A phenylalanine on a helix, with methionines, a leucine and several acidic side chains for company, was the most distinctive residue of the site we are looking at today. It belonged to our target, a CdiI immunity protein domain-containing protein from Gammaproteobacteria.

Here is the target sequence: MGLEDEYVGDADWQTFVRLYEEDYLDDNARTLAKAMDDNLDMAVVLYGKRGLKEGLWWLEQVVPALGNKRPGDCLKNPKLIRRLRMALMSMP

And here is the starting binder, a 123-residue nanobody: QVQLQESGGGLVQAGGSLRLSCTTSGFTRRLLQVSWFRQAPGEEREFVGAIYILFGRTDYADSVKGRFTISRDNAKNTFYLQMNSLKTEDTAVYYCAASFGFQGRRPEAFDYWGQGTQVTVSS

Here is the predicted structure of the unmutated complex.
């Protein structure tokens, strides 16, 4: 059972993303999105929470909340994308 | 700088009601979750309930569901735990905790805690 089993839904995810877009949707967020298979929504959240340098570093880390996967390895299927979105929402 | 302060604890007879308050201050980012936990002597902290602020949803432990309600004041800096139909088993120190993320039910996931308020339910 992974975080995706508690996924809040796409509408609530977009409500969460809008919290970050007003202040953090800039060229640094777009740079991070390129490292995230062009997933700008997740990138703007990660950028807002960690900044560009720490965000890029985090993408390469093995993350227990993702089932010991790297965030970059979660970008290829919808189940793992939902898991990654939940992990981003729980990130401090 | 960041502060949570509980109030409203006390002695109440079984079957009675009590409302706890958690006043928040010093936060420069939006809180996303406020949760109540309780701890009886010799036990670990137990999840009581949470409010997920952005979505306006609440979650409760099975042991309190239907009896306890979490709400927030209009000024958005005070959270309430309304406790109805109290039982002697509800006797504990009650804590509020806050987070800038969605942390679920685990107490170790929270960085900001109040000092606690004692609730004692007599038979």
């Amino acid at each position: 059972m992974g975080l995706e089993d508690e996924y809040v839904g796409d509408a609530d995810w977009q409500t969460f993303v809008r919290l970050y877009e007003e202040d953090y949707l800039d060229d640094n967020a777009r740079t991070l999105a390129k490292a995230m298979d062009d997933n700008l929504d997740m990138a703007v959240v990660l950028y807002g929470k960690r900044g560009l340098k720490e965000g890029l570093w985090w993408l390469e880390q093995v993350v227990p909340a993702l089932g010991n996967k790297r965030p970059g390895d979660c970008l290829k299927n919808p189940k793992l994308i939902r898991r990654l979105r939940m992990a981003l929402m729980s990130m401090p | 700088q960041v502060q949570l302060q509980e109030s409203g604890g006390g002695l109440v007879q079984a079957g009675g009601s009590l409302r706890l308050s958690c006043t928040t201050s010093g936060f420069t980012r939006r809180l996303l979750q406020v949760s109540w936990f309780r701890q009886a002597p010799g036990e670990e902290r137990e999840f009581v309930g949470a409010i997920y602020i952005l979505f306006g949803r609440t979650d409760y432990a099975d042991s309190v569901k239907g009896r306890f309600t979490i709400s927030r004041d209009n000024a958005k800096n005070t959270f309430y735990l309304q406790m109805n139909s109290l039982k002697t088993e509800d006797t504990a120190v009650y804590y509020c905790a806050a987070s800038f993320g969605f942390q679920g039910r685990r107490p170790e996931a929270f960085d900001y805690w109040g000092q606690g308020t004692q609730v004692t339910v007599s038979s």

Every structure here was computed, and every verdict on binding was inferred from those structures, with nothing measured. Residues are numbered sequentially along each chain, not by an antibody scheme. A script made each candidate by swapping residues in the best design so far, which I'll call the reference. The starting nanobody could not be placed on the target with confidence.

## Candidate 1: position 102

The predicted effect of F102G on binding, judged against the reference, was a reduction. This swap stripped an aromatic side chain from CDR3, the third binding loop. Neither version had a reliable pose, so contacts could not explain the loss.

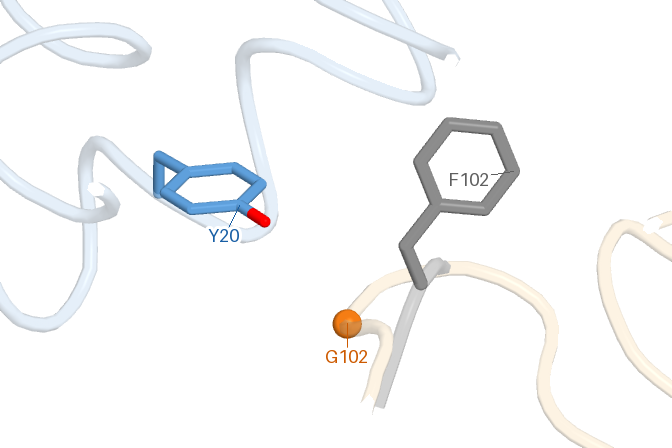
F102G near target Tyr20, with the old binder laid onto the new pose, the old side chain in gray, the new residue in orange and the target in blue. Only one of the repeated predictions is pictured each time, with dashes for its possible hydrogen bonds; the description keeps to bonds found in a majority of the models.

## Candidate 2: position 55

Introduced into the reference, F55Y produced no net change in predicted binding. The CDR2 ring gained a hydroxyl, the nanobody's placement stayed uncertain, and the swap was dropped.

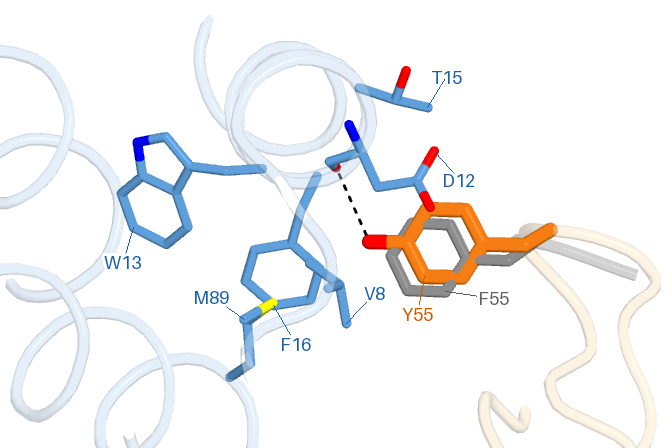
F55Y among target Val8, Asp12, Trp13, Thr15, Phe16 and Met89.

## Candidate 3: histidine at 55

For F55H, the affinity prediction came back lower. Histidine offered a smaller, more polar ring, but without a trustworthy pose I can't tie the loss to any contact.

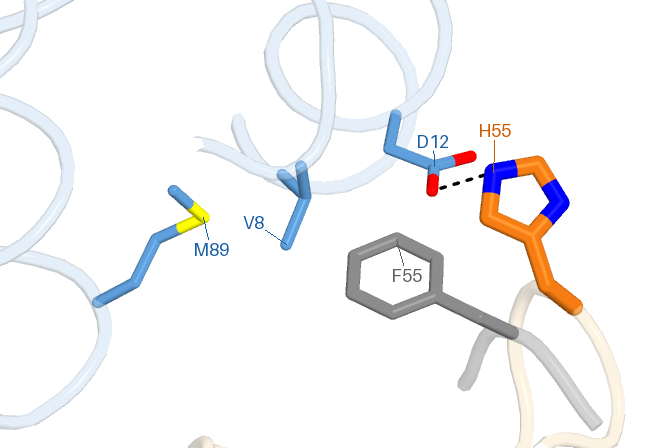
F55H beside target Val8, Asp12 and Met89.

## Candidate 4: position 100

Relative to the reference, F100Y left the modelled association about the same. The new CDR3 tyrosine rested against target Pro92, where the phenylalanine had had no reliable placement, but that brought no clear advantage.

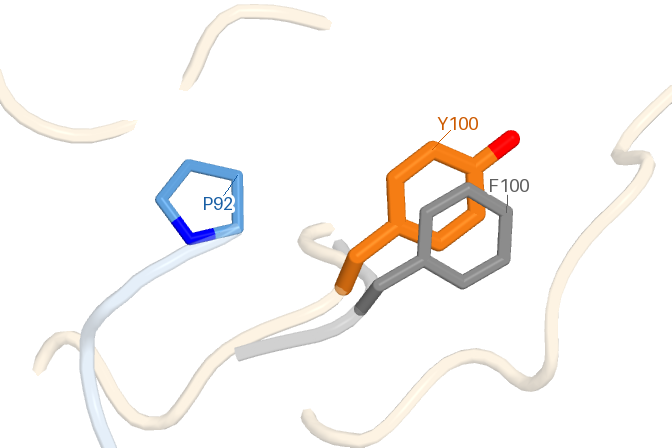
F100Y next to target Pro92.

## Candidate 5: all three loops

The effect of R30P+R57K+F102K, judged against the reference, was a reduction in predicted binding. The complex was uncertain before and after, and no single swap could be blamed. The starting design remained the reference.

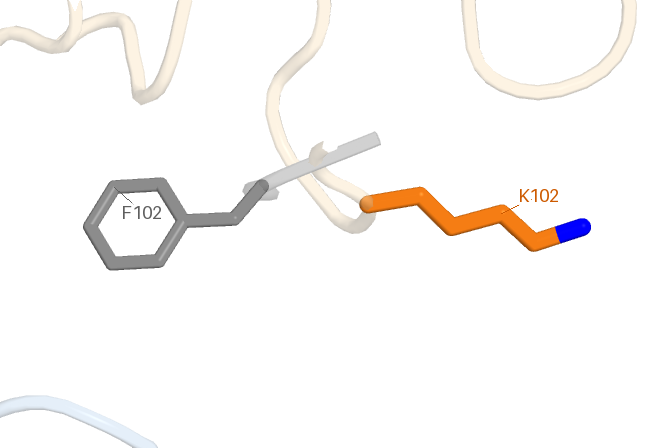
F102K, with the old binder laid onto the new pose and no target residue near enough to draw.

## Candidate 6: isoleucine at 102

Introduced into the reference, F102I produced a large gain in predicted binding. Where there had been no dependable pose, binder Ile102 now packed against target Phe16 and Met89, and its backbone hydrogen-bonded to the backbone of that methionine.

Since glycine had done worse than phenylalanine, simply removing the ring was not enough. My inference is that a medium-sized, branched hydrocarbon suited this greasy patch. This candidate became the reference.

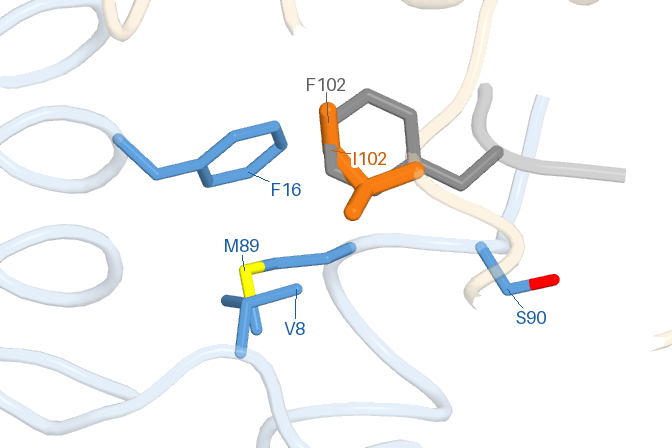
F102I with target Val8, Phe16, Met89 and Ser90.

## Candidate 7: position 54

For L54I, predicted affinity came back flat. In CDR2, leucine had lain against target Thr15 and Phe16, whereas isoleucine met target Leu19. The isomers apparently traded comparable packing along the helix, and leucine stayed.

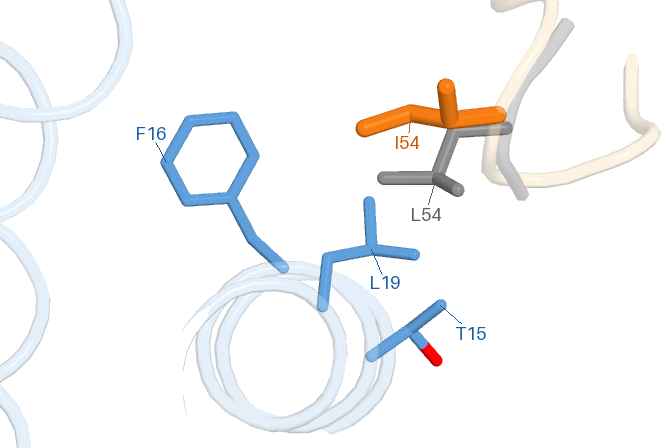
L54I alongside target Thr15, Phe16 and Leu19.

## Candidate 8: position 103

Relative to the reference, Q103L weakened the predicted association. Binder Gln103 had packed against target Ser90 and hydrogen-bonded to both its backbone and its side chain. Leucine kept the packing but had no amide to make those bonds, which probably accounted for the loss.

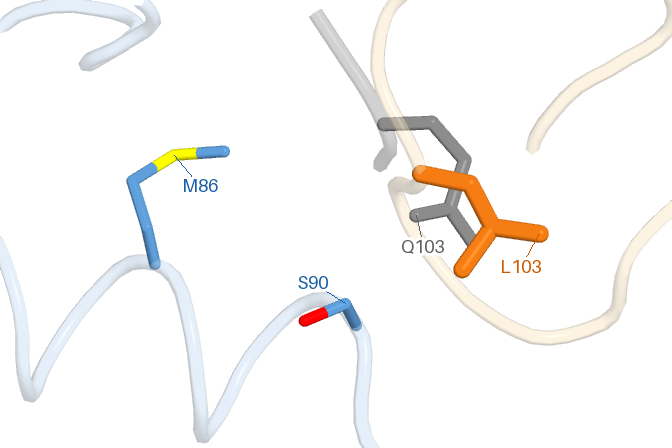
Q103L near target Met86 and Ser90.

## Candidate 9: isoleucine at 55

The computed effect of F55I on binding, judged against the reference, was a large reduction. Binder Phe55 had covered target Val8, Asp12, Thr15 and Phe16; with isoleucine, the nanobody no longer had a credible placement. Together with the earlier tyrosine and histidine results, this suggested a need for a broad, mostly nonpolar ring.

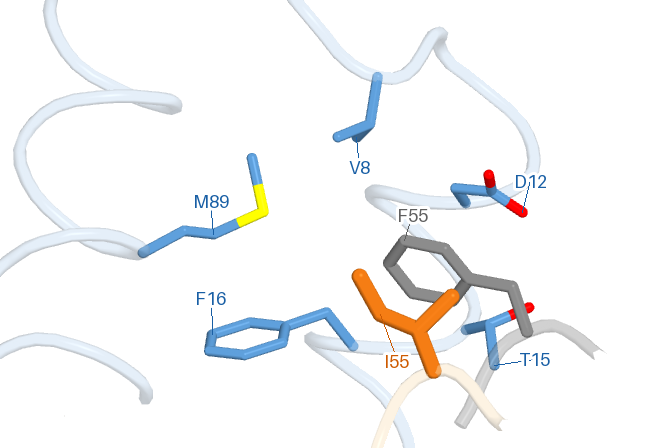
F55I with target Val8, Asp12, Thr15, Phe16 and Met89.

## Candidate 10: along CDR3

Introduced into the reference, F100N+G104L+A109Y produced a gain in modelled binding. Binder Gly104 had only grazed target Glu6 and Met86, and leucine packed against both. Binder Tyr109 brushed target Ser90, where alanine had made no lasting contact, while position 100 had no steady partner either way.

Elsewhere, binder Arg30 gained packing against target Leu19. Binder Arg106 left target Glu6 for a hydrogen bond to target Ser90, and binder Arg105 lost a backbone hydrogen bond to that glutamate. Filling space with leucine is a tempting explanation, but the swaps arrived together and shared the credit. All three were carried forward.

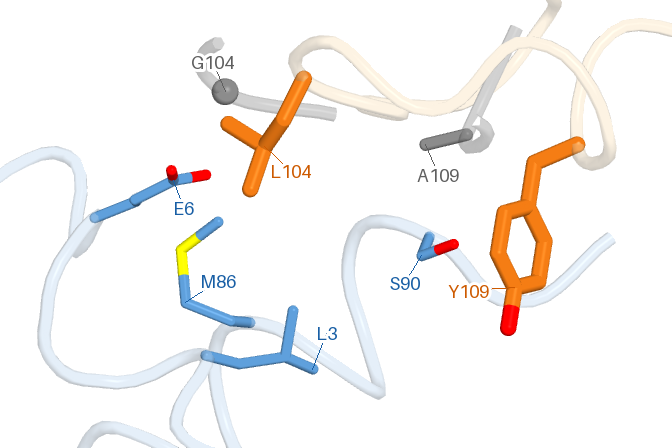
G104L and A109Y with target Leu3, Glu6, Met86 and Ser90.

## Candidate 11: CDR2 and CDR3

For L54I+F55I+L104Y, the affinity prediction fell sharply. Binder Leu54 had contacted target Thr15, Phe16 and Leu19, binder Phe55 had met target Val8 and Asp12, and binder Leu104 had met target Glu6 and Met86. Afterwards no reliable pose remained. F55I had been similarly damaging alone, making it a suspect and leaving the tyrosine's own effect unknown.

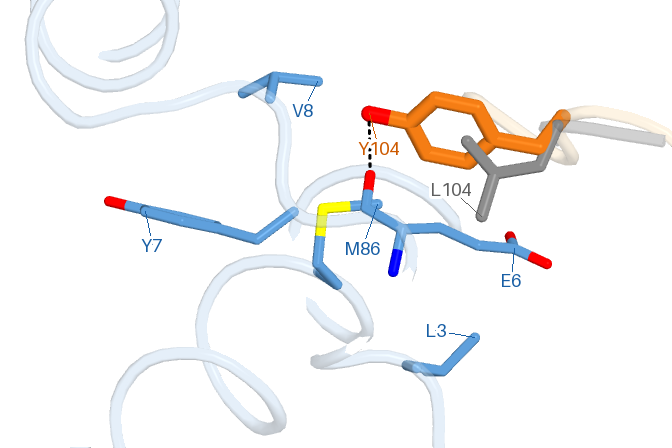
L104Y among target Leu3, Glu6, Tyr7, Val8 and Met86.

## Candidate 12: position 106

Relative to the reference, R106G weakened the computed association. The arginine's hydrogen bond to target Ser90 disappeared, glycine found no stable partner, and binder Leu104 lost its packing against target Met86. Glycine's flexibility may have loosened the loop beyond the swapped position.

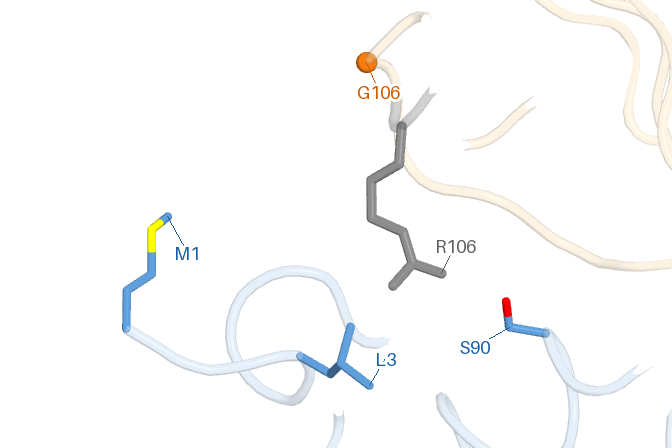
R106G with target Met1, Leu3 and Ser90.

## Candidate 13: positions 55, 57 and 101

The predicted effect of F55R+R57K+G101L on binding, judged against the reference, was a steep reduction. Previously, binder Phe55 had packed against target Val8 and Asp12, binder Arg57 had formed a salt bridge with that aspartate, and binder Gly101 had skimmed target Met89. The candidate could not be placed convincingly. Losing the ring was a plausible cause, though the other swaps may have contributed.

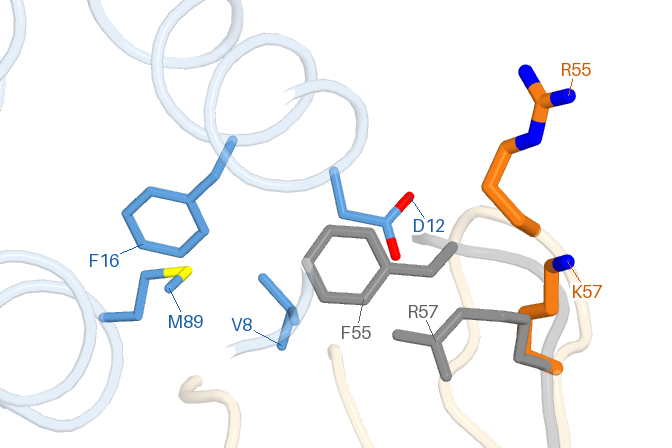
F55R and R57K, with the candidate laid onto the earlier design's pose, near target Val8, Asp12, Phe16 and Met89.

## Candidate 14: position 104

Introduced into the reference, L104R produced a large loss in predicted binding. Arginine kept contact with target Glu6 but exchanged target Met86 for Leu3, and binder Gln103 and Arg106 each lost a hydrogen bond to target Ser90. You might have expected a salt bridge to the glutamate, but none appeared. The position seemed better served by nonpolar packing against the methionine.

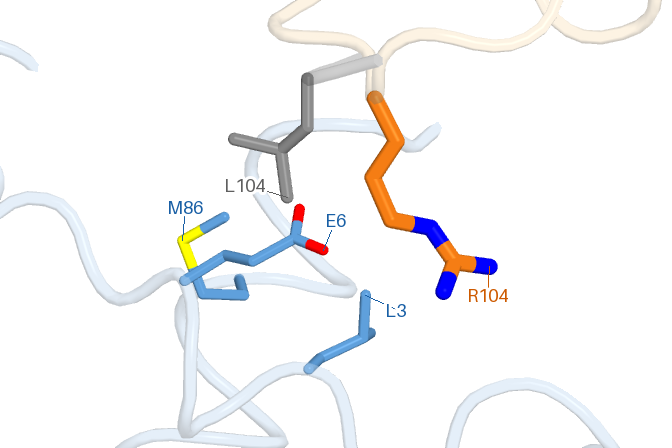
L104R beside target Leu3, Glu6 and Met86.

## Candidate 15: arginine at 103

For Q103R, predicted affinity came back far lower. Glutamine's packing and hydrogen bonds at target Ser90 gave way to an uncertain pose. Arginine can donate hydrogen bonds too, but it is longer and charged. With leucine also having lost ground, the neutral amide looked like the best match.

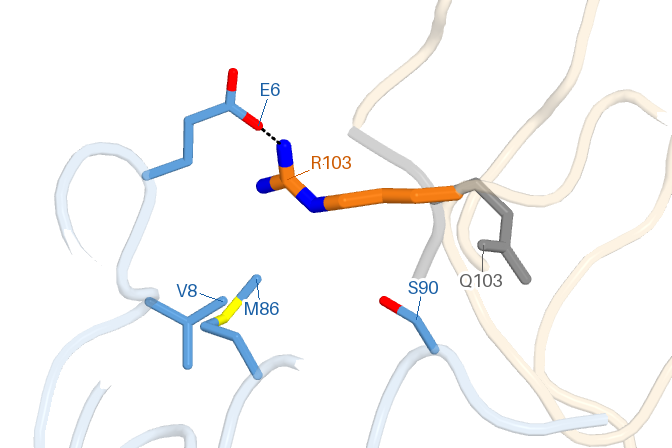
Q103R with target Glu6, Val8, Met86 and Ser90.

## Candidate 16: three arginines

Relative to the reference, R29F+R30M+R57K weakened the modelled association. In CDR1, binder Arg29 had made glancing contact with target Pro92, and phenylalanine held nothing steadily. Binder Met30 preserved the packing against target Leu19, and binder Lys57 preserved the salt bridge to target Asp12.

Those contacts explained little. Less positive charge facing an acidic target might have mattered, but no swap was isolated.

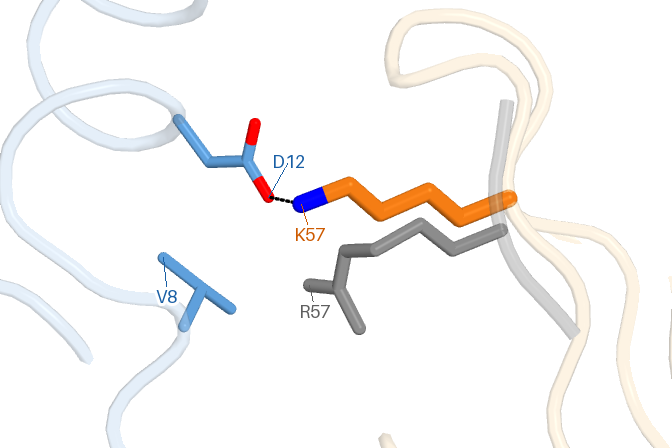
R57K near target Val8 and Asp12.

## Candidate 17: tyrosine at 102

The effect of I102Y, judged against the reference, was a large reduction in computed binding. Tyrosine retained the packing and backbone hydrogen bond with target Met89 and also reached target Phe16. Meanwhile, binder Phe55 shifted from target Val8 to Met89.

The contacts alone hardly accounted for so large a drop. Still, phenylalanine had also fared far worse than isoleucine here, suggesting that an aromatic ring was too bulky.

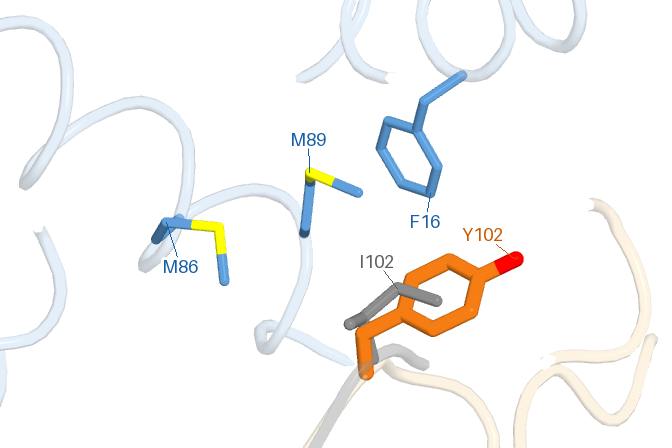
I102Y with target Phe16, Met86 and Met89.

## Candidate 18: position 32

Introduced into the reference, L32P produced a heavy loss in predicted binding. The CDR1 leucine had leaned on target Phe16, and with proline the whole placement became doubtful. Proline shortens the side chain's reach and constrains the backbone, and either could have been responsible.

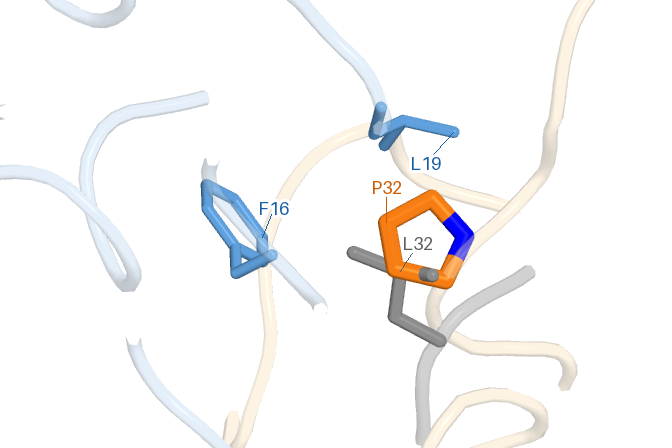
L32P beside target Phe16 and Leu19.

## Candidate 19: position 30

For R30Y, the affinity prediction went up. Arginine had packed against target Leu19; tyrosine kept that contact, added target Tyr20 and hydrogen-bonded to target Asp23. Next door, binder Arg29 gained salt bridges to target Glu22 and Asp23.

A ring tipped with a hydroxyl plausibly suited this border between nonpolar and acidic surface. The swap was kept.

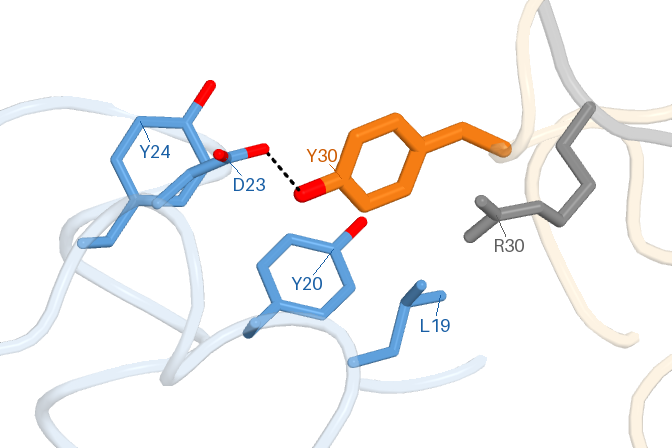
R30Y with target Leu19, Tyr20, Asp23 and Tyr24.

## What the predictions favored

The best design overall carried R30Y+F100N+F102I+G104L+A109Y. It was predicted to bind far better than the start, with a confidently modelled interface.

Here is its sequence: QVQLQESGGGLVQAGGSLRLSCTTSGFTRYLLQVSWFRQAPGEEREFVGAIYILFGRTDYADSVKGRFTISRDNAKNTFYLQMNSLKTEDTAVYYCAASNGIQLRRPEYFDYWGQGTQVTVSS

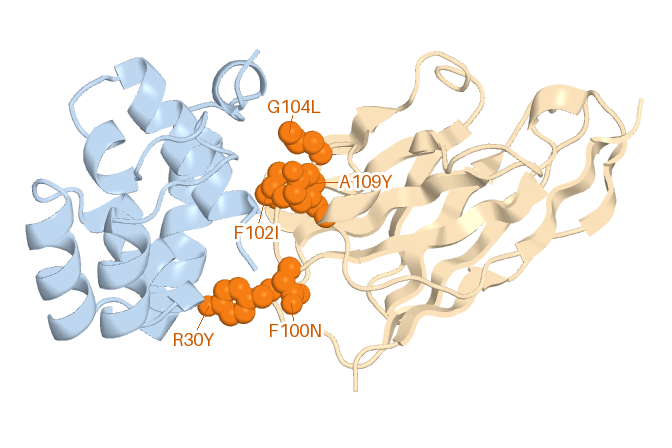
The whole final complex, with the target in pale blue, the binder in pale orange and the side chains that differ from the start as orange spheres.

So what did this target want? At the center, the predictions favored nonpolar side chains of particular shapes around target Phe16. The binder supplied Leu32, leucine or isoleucine at 54, a broad aromatic ring at 55, and Ile102, which also met target Met89 through both packing and a backbone hydrogen bond. Binder Leu104 extended the packing to target Glu6 and Met86.

Around that center, they favored well-matched polar partners. Binder Gln103 hydrogen-bonded to target Ser90, and binder Tyr30 joined target Leu19, Tyr20 and Asp23. Binder Arg29 and Arg57 paired with the target's acidic residues, although neither was tested alone.

The binder swaps to avoid, by these predictions, were glycine or an aromatic ring at 102, isoleucine or histidine at 55, leucine or arginine at 103, arginine at 104, proline at 32 and glycine at 106. Above all, they favored matching shape to position: the same phenylalanine-to-isoleucine swap brought a large predicted gain at 102 and a large predicted loss at 55.